Reading a nanobody interface on VapC38

The starting design is a nanobody whose CDR loops rest on a mostly helical surface of ribonuclease VapC38 from Mycobacterium tuberculosis. Nothing here is measured: every structure and every outcome is a prediction.

Target sequence: MALLDVNALVALAWDSHIHHARIREWFTANATLGWATCPLTEAGFVRVSTNPKVLPSAIGIADARRVLVALRAVGGHRFLADDVSLVDDDVPLIVGYRQVTDAHLLTLARRRGVRLVTFDAGVFTLAQQRPKTPVELLTIL

Starting nanobody: QLQLVESGGGLVQAGGSMRLSCAASRNTFYNYMGWHRQAPGKQRELVAKIFLWVPDYADSVKGRFTISRDNTKNTVYLQMNSLKVEDTAVYYCAATDALTRETYWGQGTQVTVSS

Predicted starting complex, target first:
Amino acid sequence: MALLDVNALVALAWDSHIHHARIREWFTANATLGWATCPLTEAGFVRVSTNPKVLPSAIGIADARRVLVALRAVGGHRFLADDVSLVDDDVPLIVGYRQVTDAHLLTLARRRGVRLVTFDAGVFTLAQQRPKTPVELLTIL
Amino acid sequence: QLQLVESGGGLVQAGGSMRLSCAASRNTFYNYMGWHRQAPGKQRELVAKIFLWVPDYADSVKGRFTISRDNTKNTVYLQMNSLKVEDTAVYYCAATDALTRETYWGQGTQVTVSS
């Protein structure tokens, strides 16, 4: 079971994304073992996919929601409810604003016993704060 | 109002190949696009569907049929290889809106596979 972060979801959905081929190959091999979204990743997906500064063709909110419906219908999908507060004791040390969402998603993934799939090496750095923790984090390059 | 027009059907010998096309009157990129078929005396059945880049196939056609799309032409294709007499049917193109679940149908194209 693997939780995809926002960038992994965007890369999966859009064939123009620089990492599309890599996440698609991973997804083909791994989705049947289970893959997940959560409230933060789905909201982030819609927000990023509708941002004209990120996507030149600027899709509307309704179109982004259609894509999300279709992604969720792909086999092996599970929606993970979110119970993480950033003030909880099991949240890793956050040193900058760029780590906030990463720390949240990493904590959620650890609590659910799932992997966090990301292209961001900074998430790997956060995961290493607890070297005795059995939770594995995979970075897709 | 979305309109779908199928083409490419006809007569083919068993073991042969055929490519169906479905031209849409407007952009269908964000719709589920699919092919259904109806043989005489049978209910219409899903053959293949595609959303974005993700295809899905009925078990009876896996490995023989390939669905694809060209978004610059608003066209969806069904490449049918290793055709069997059992594939004889009227083939319908369908578009389904993911949010409203409304389905739009073409008029169909006949595919006849002779032994």

Residues are numbered sequentially along each chain, not by an antibody scheme. In the binder's CDR1, Y30 lies against target W14, I59, D63 and V67. In CDR2, F51 and L52 meet target V67, while W53 hydrogen bonds to the backbone of target L12. In CDR3, D97 forms a salt bridge with target R66, and A98 and L99 lean on the same helix.

All mutations are in the binder. Each variant is built from, and compared with, the best design so far, called the baseline.

Q: F29 rests on target W14, and A98 on target R66 and V69. What do F29->A and A98->Y do?

A: Predicted binding is reduced. The model finds no reliable placement for the binder, so contacts cannot explain the loss.

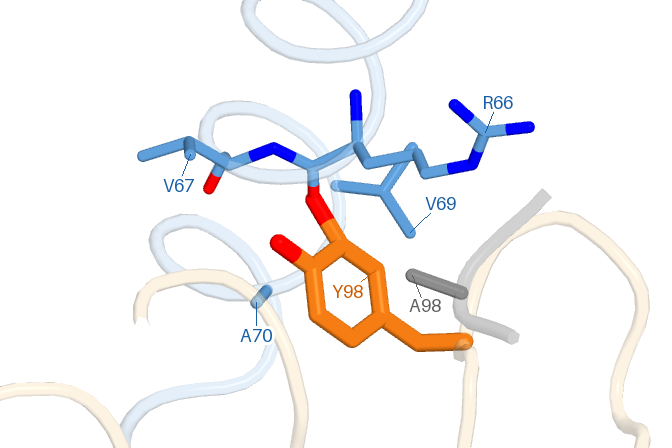
A98->Y near target R66, V67, V69 and A70, with the old side chain gray, the new one orange and target residues blue. These views use one predicted model apiece and draw its polar contacts as dashes; the text goes by what most predictions agree on, which may be fewer bonds.

Q: F51 touches target V67 and A70, L52 touches V67, W53 meets L12, H20 and R24, and L99 meets A62, R65 and R66. How do F51->Y, L52->F, W53->Q and L99->Y fare?

A: The variant ranks lower, with an uncertain pose. Losing the tryptophan ring may matter, but no mutation is isolated.

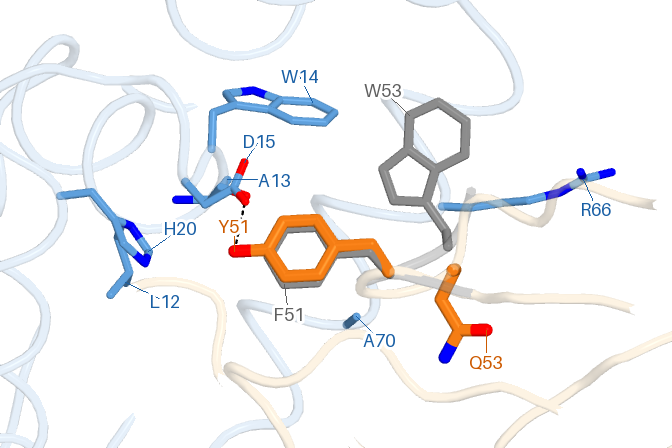
W53->Q and F51->Y near target L12, W14, H20, R66 and A70, with the old binder laid onto the new pose.

Q: N31 has no lasting target contact, while A98 meets target R66 and V69. What about N31->L with A98->Y?

A: The pair is computed to be unfavorable, and no trustworthy pose shows why.

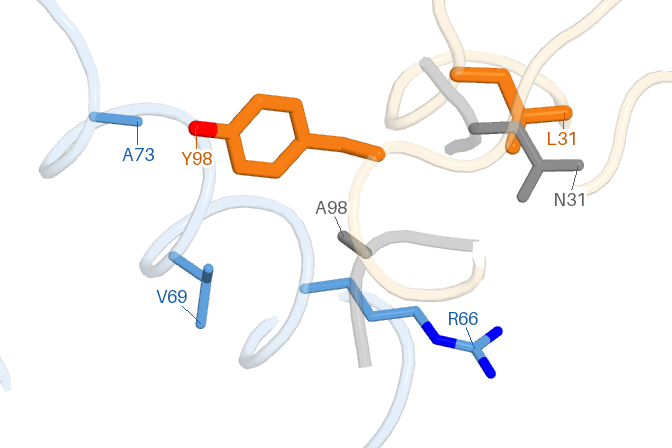
A98->Y and N31->L with target R66, V69 and A73.

Q: T28 makes no regular contact, F29 meets target W14, Y32 meets A70, and A98 meets R66 and V69. What follows from T28->I, F29->A, Y32->V and A98->L?

A: The modelled interface deteriorates. Its geometry is too doubtful to single out a cause.

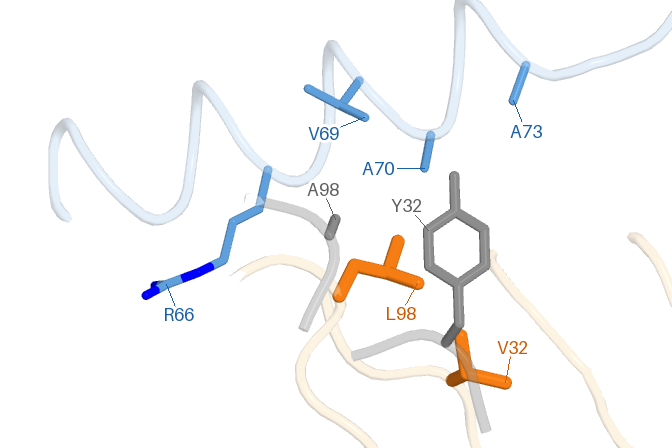
A98->L and Y32->V with target R66, V69, A70 and A73.

Q: F29, Y32 and A98 have those same partners, and V54 grazes target V74. What do F29->I, Y32->I, V54->I and A98->L bring?

A: This variant ranks lower and cannot be placed reliably. The starting design remains the baseline.

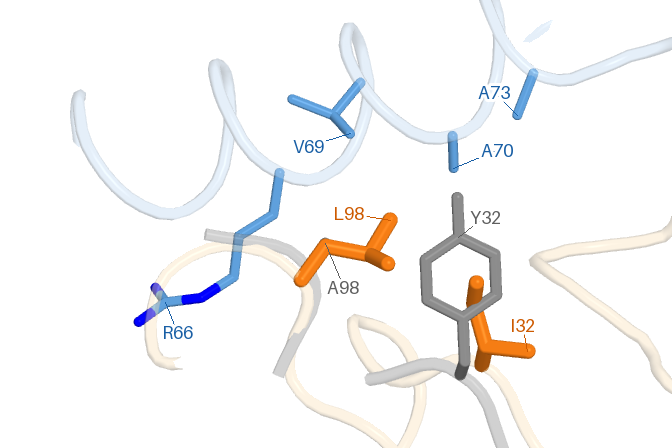
A98->L and Y32->I with target R66, V69, A70 and A73.

Q: F29 lies on target W14, and M33 has no consistent partner. What happens with F29->A and M33->V?

A: Predicted binding is improved, and both mutations enter the baseline. Neither new residue holds a target contact, so the gain is unexplained, though the F29 ring appears dispensable here.

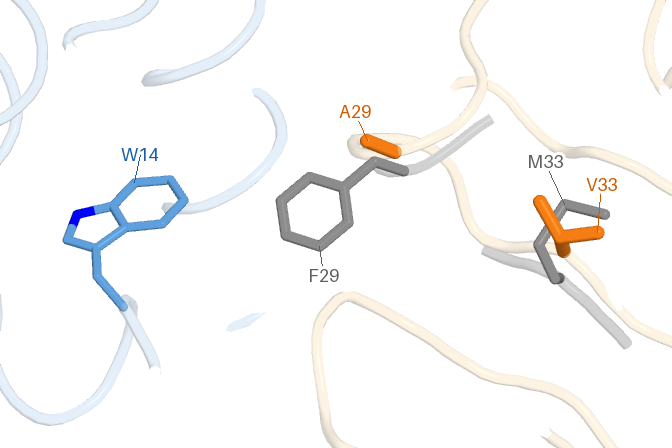
F29->A and M33->V with target W14.

Q: Y32 sits on target A70, and A98 on target R66 and V69. What is the effect of Y32->V with A98->Y?

A: The variant ranks far lower. No dependable pose emerges.

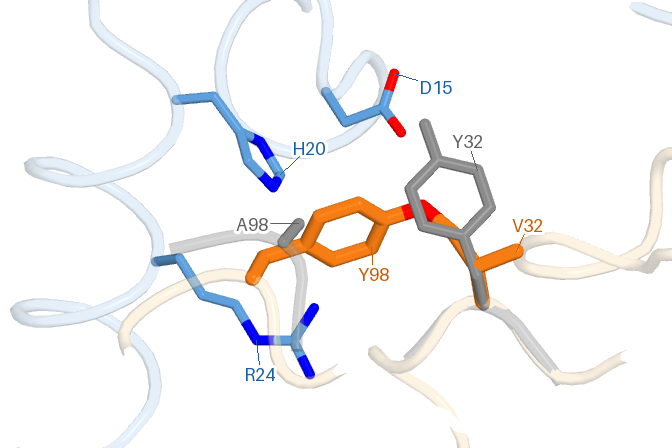
A98->Y and Y32->V with target D15, H20 and R24, with the old binder laid onto the new pose.

Q: Starting from those same contacts, what about Y32->V with A98->L?

A: Predicted binding is greatly reduced, again without a clear pose. On this baseline, shrinking residue 32 while enlarging residue 98 fares badly with either an aromatic or an aliphatic replacement.

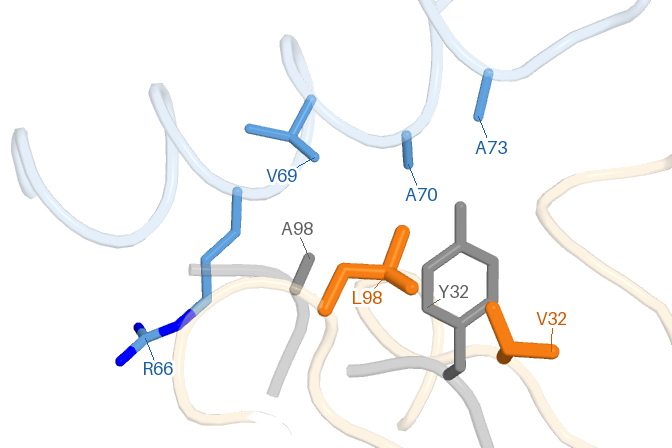
A98->L and Y32->V beside target R66, V69, A70 and A73.

Q: In the current baseline, V54 makes no persistent target contact. What does V54->L do?

A: The modelled interface improves, and L54 is carried forward. It reaches target V74, while binder F51 gains contact with target R66. The longer side chain probably spans a gap to nonpolar surface.

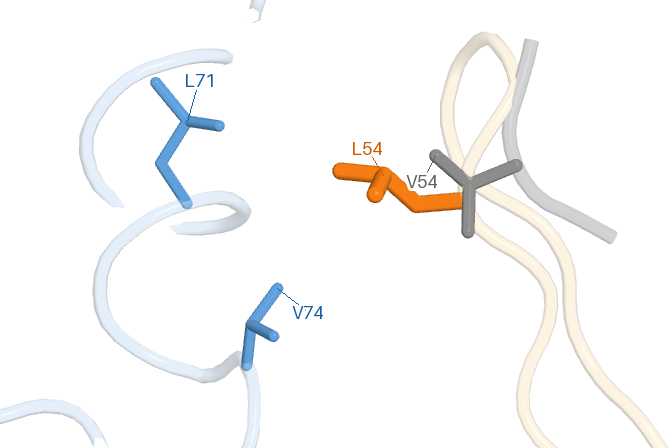
V54->L with target L71 and V74.

Q: Y32 rests against target A70. How does Y32->V fare alone?

A: Predicted binding is essentially unchanged, and the baseline stays. Valine only brushes A70. Binder F51 trades target R66 for L71, binder L54 gains target F27, and binder L52 leaves target V67, so gains and losses may cancel.

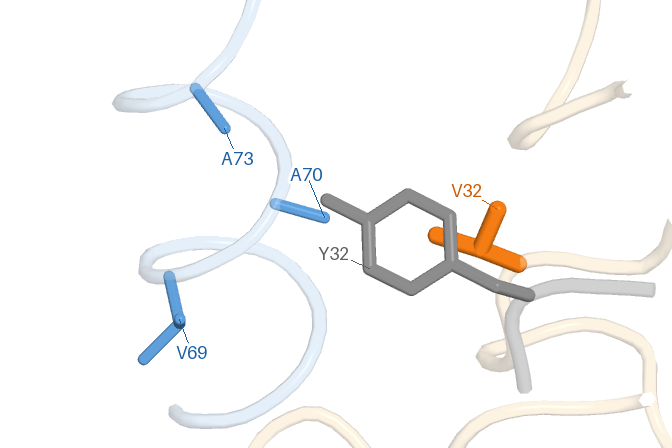
Y32->V with target V69, A70 and A73.

Q: T28 and T96 lack stable contacts, Y32 meets target A70, and A98 meets target R66 and V69. What comes of T28->I, Y32->V, T96->D and A98->Y?

A: The variant ranks higher and becomes the baseline. Y98 lies across target V69, A70 and A73, small side chains that plausibly leave room for a ring. V32 skims A70, while I28 and D96 hold no contacts. Binder F51 gains target L71 and V74 but loses R66, W53 gains target F27, and L52 loses target V67.

The same mutations at 32 and 98 rank far lower without I28, L54 and D96. Context evidently matters, although no one mutation can take the credit.

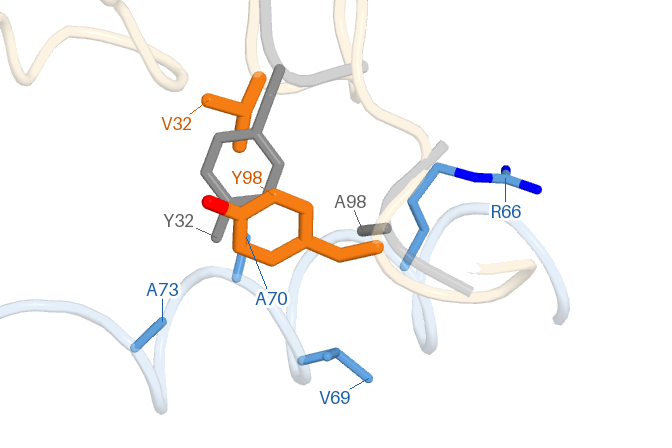
A98->Y and Y32->V with target R66, V69, A70 and A73.

Q: W53 touches target L12, H20, R24 and F27 and hydrogen bonds to the L12 backbone. What does W53->F do?

A: It is computed to be unfavorable. Phenylalanine keeps L12, H20 and R24 but loses F27 and the hydrogen bond. Its smaller ring has no NH donor, which likely accounts for the drop.

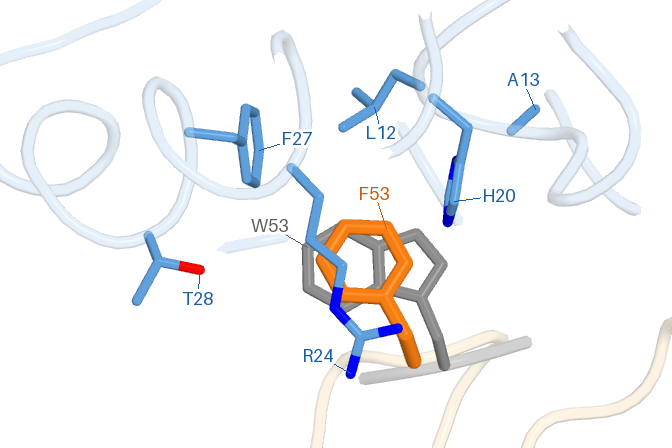
W53->F with target L12, H20, R24 and F27.

Q: N31 grazes target R66, and W53 sits as just described. What about N31->W with W53->I?

A: The modelled interface deteriorates sharply, leaving no credible pose. Isoleucine offers neither ring nor donor, though the added bulk at 31 could also contribute.

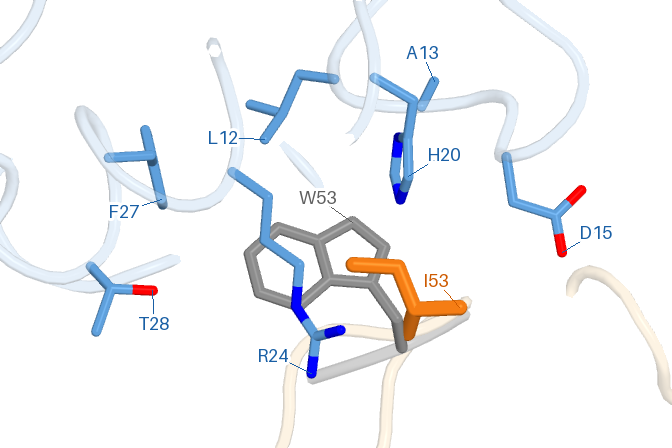
W53->I with target L12, H20, R24 and F27.

Q: D97 makes a salt bridge to target R66, and L99 touches target A62, R65 and R66. How do D97->Y and L99->I fare?

A: Predicted binding is much reduced. Y97 scarcely reaches R66, and I99 exchanges target A62 for V69. Binder W53 loses target F27 and Y98 loses target A70, though L52 regains target V67. The missing charge pair is the likeliest cause, but it is not tested alone.

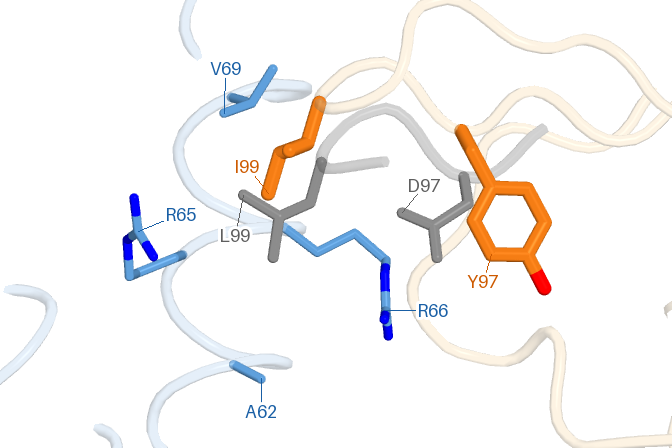
L99->I and D97->Y with target A62, R65, R66 and V69.

Q: F51 covers target V67, A70, L71 and V74, L54 meets target F27 and V74, and P55 and D96 have no fixed partners. What do F51->L, L54->I, P55->T and D96->S do?

A: The variant ranks lower. L51 keeps only A70 and L71, and I54 only V74. Thinner hydrophobic coverage is a plausible reason, though the other mutations may alter loop shape.

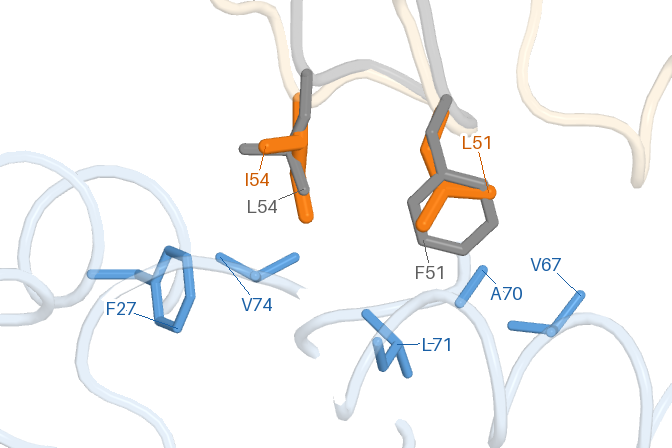
F51->L and L54->I with target F27, V67, A70, L71 and V74.

Q: L52 now rests on target A13. What happens with L52->R?

A: Predicted binding is reduced. Arginine lies against target W14 instead, binder F51 loses target V74, and binder W53 and L54 lose target F27. The long, charged side chain may unsettle the neighboring CDR2 packing.

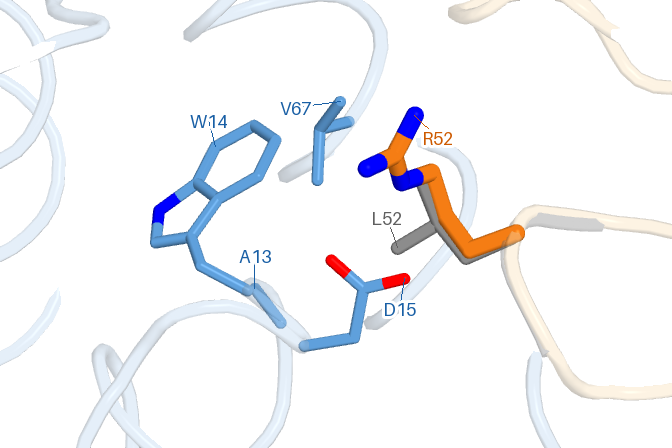
L52->R with target A13, W14, D15 and V67.

Q: N31 makes glancing contact with target R66. What does N31->L do alone?

A: It ranks slightly higher and joins the baseline. Leucine touches R66 just as lightly, so contacts do not explain the small gain.

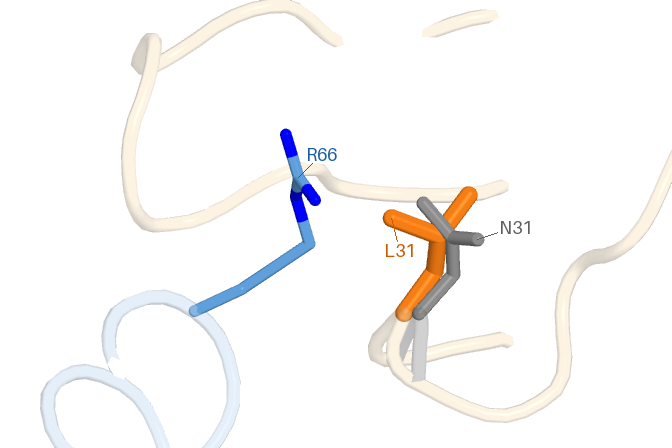
N31->L with target R66.

Q: V32 skims target A70, and Y98 spans target V69, A70 and A73. What follows from V32->F with Y98->A?

A: The pair is computed to be strongly unfavorable. F32 settles on A70, while A98 keeps V69 and A70 but misses A73. Binder Y30 swaps target I59 for R66. A ring at 32 apparently cannot replace one at 98 here, though either mutation could drive the loss.

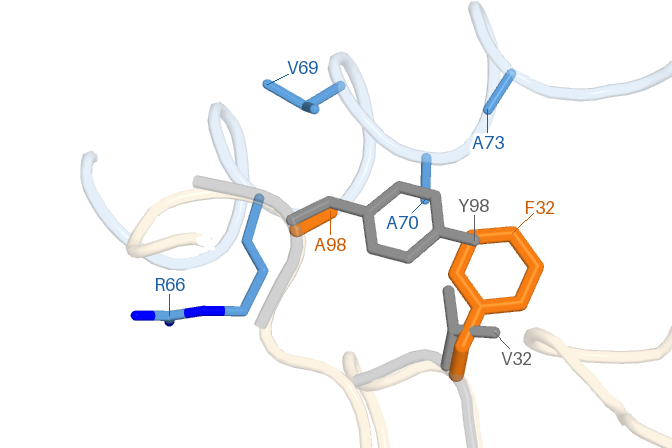
Y98->A and V32->F with target R66, V69, A70 and A73.

Q: L31 brushes target R66, and Y98 covers target V69, A70 and A73. What about L31->N with Y98->E?

A: Predicted binding is slightly reduced. N31 holds no contact, E98 keeps only V69, and binder L54 shifts from target F27 to V74. Undoing the small gain at 31 might explain much of this, so tyrosine may not be essential at 98.

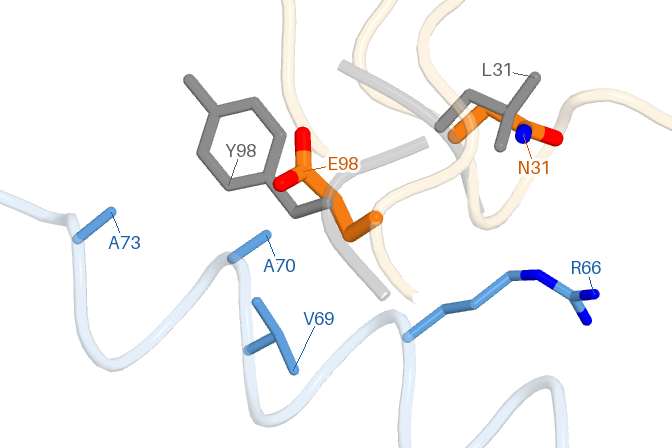
Y98->E and L31->N with target R66, V69, A70 and A73.

The best design overall carries T28->I, F29->A, N31->L, Y32->V, M33->V, V54->L, T96->D and A98->Y. It ranks far higher than the start, and its interface is predicted with moderate confidence.

Final nanobody: QLQLVESGGGLVQAGGSMRLSCAASRNIAYLVVGWHRQAPGKQRELVAKIFLWLPDYADSVKGRFTISRDNTKNTVYLQMNSLKVEDTAVYYCAADDYLTRETYWGQGTQVTVSS

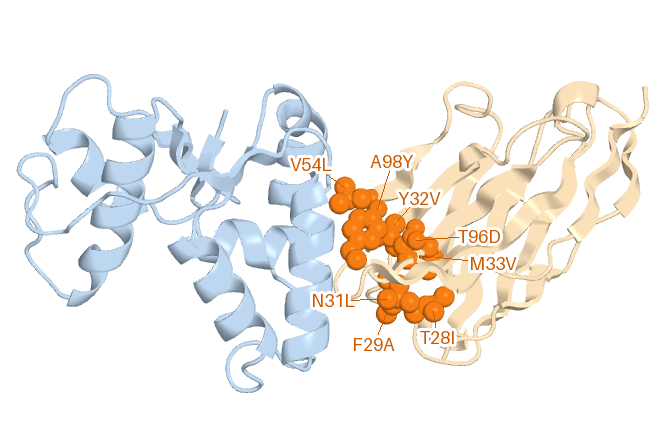
The final complex, with the target pale blue, the binder pale orange and side chains that differ from the start as orange spheres.

Against this target, the predictions favor broad hydrophobic coverage with specific polar anchors. The clearest preference is tryptophan at binder position 53, which lies among target L12, H20, R24 and F27 and hydrogen bonds to the L12 backbone. Aspartate at 97, paired with target R66, also appears favored, although it changes only together with L99.

Around these anchors, the favored binder has an aromatic F51 on target V67, A70 and L71, and leucines at 52, 54 and 99. Binder Y30 remains in contact with target W14, I59, D63 and V67, but is never varied. Tyrosine at 98 with a small residue at 32 suits the target's V69, A70 and A73 patch, though that pairing is favored only in designs that also carry I28, L54 and D96.

The predictions argue against smaller side chains at binder position 53 and arginine at 52. More tentatively, they also disfavor trimming F51, removing the charge at 97, or moving the ring from 98 back to 32.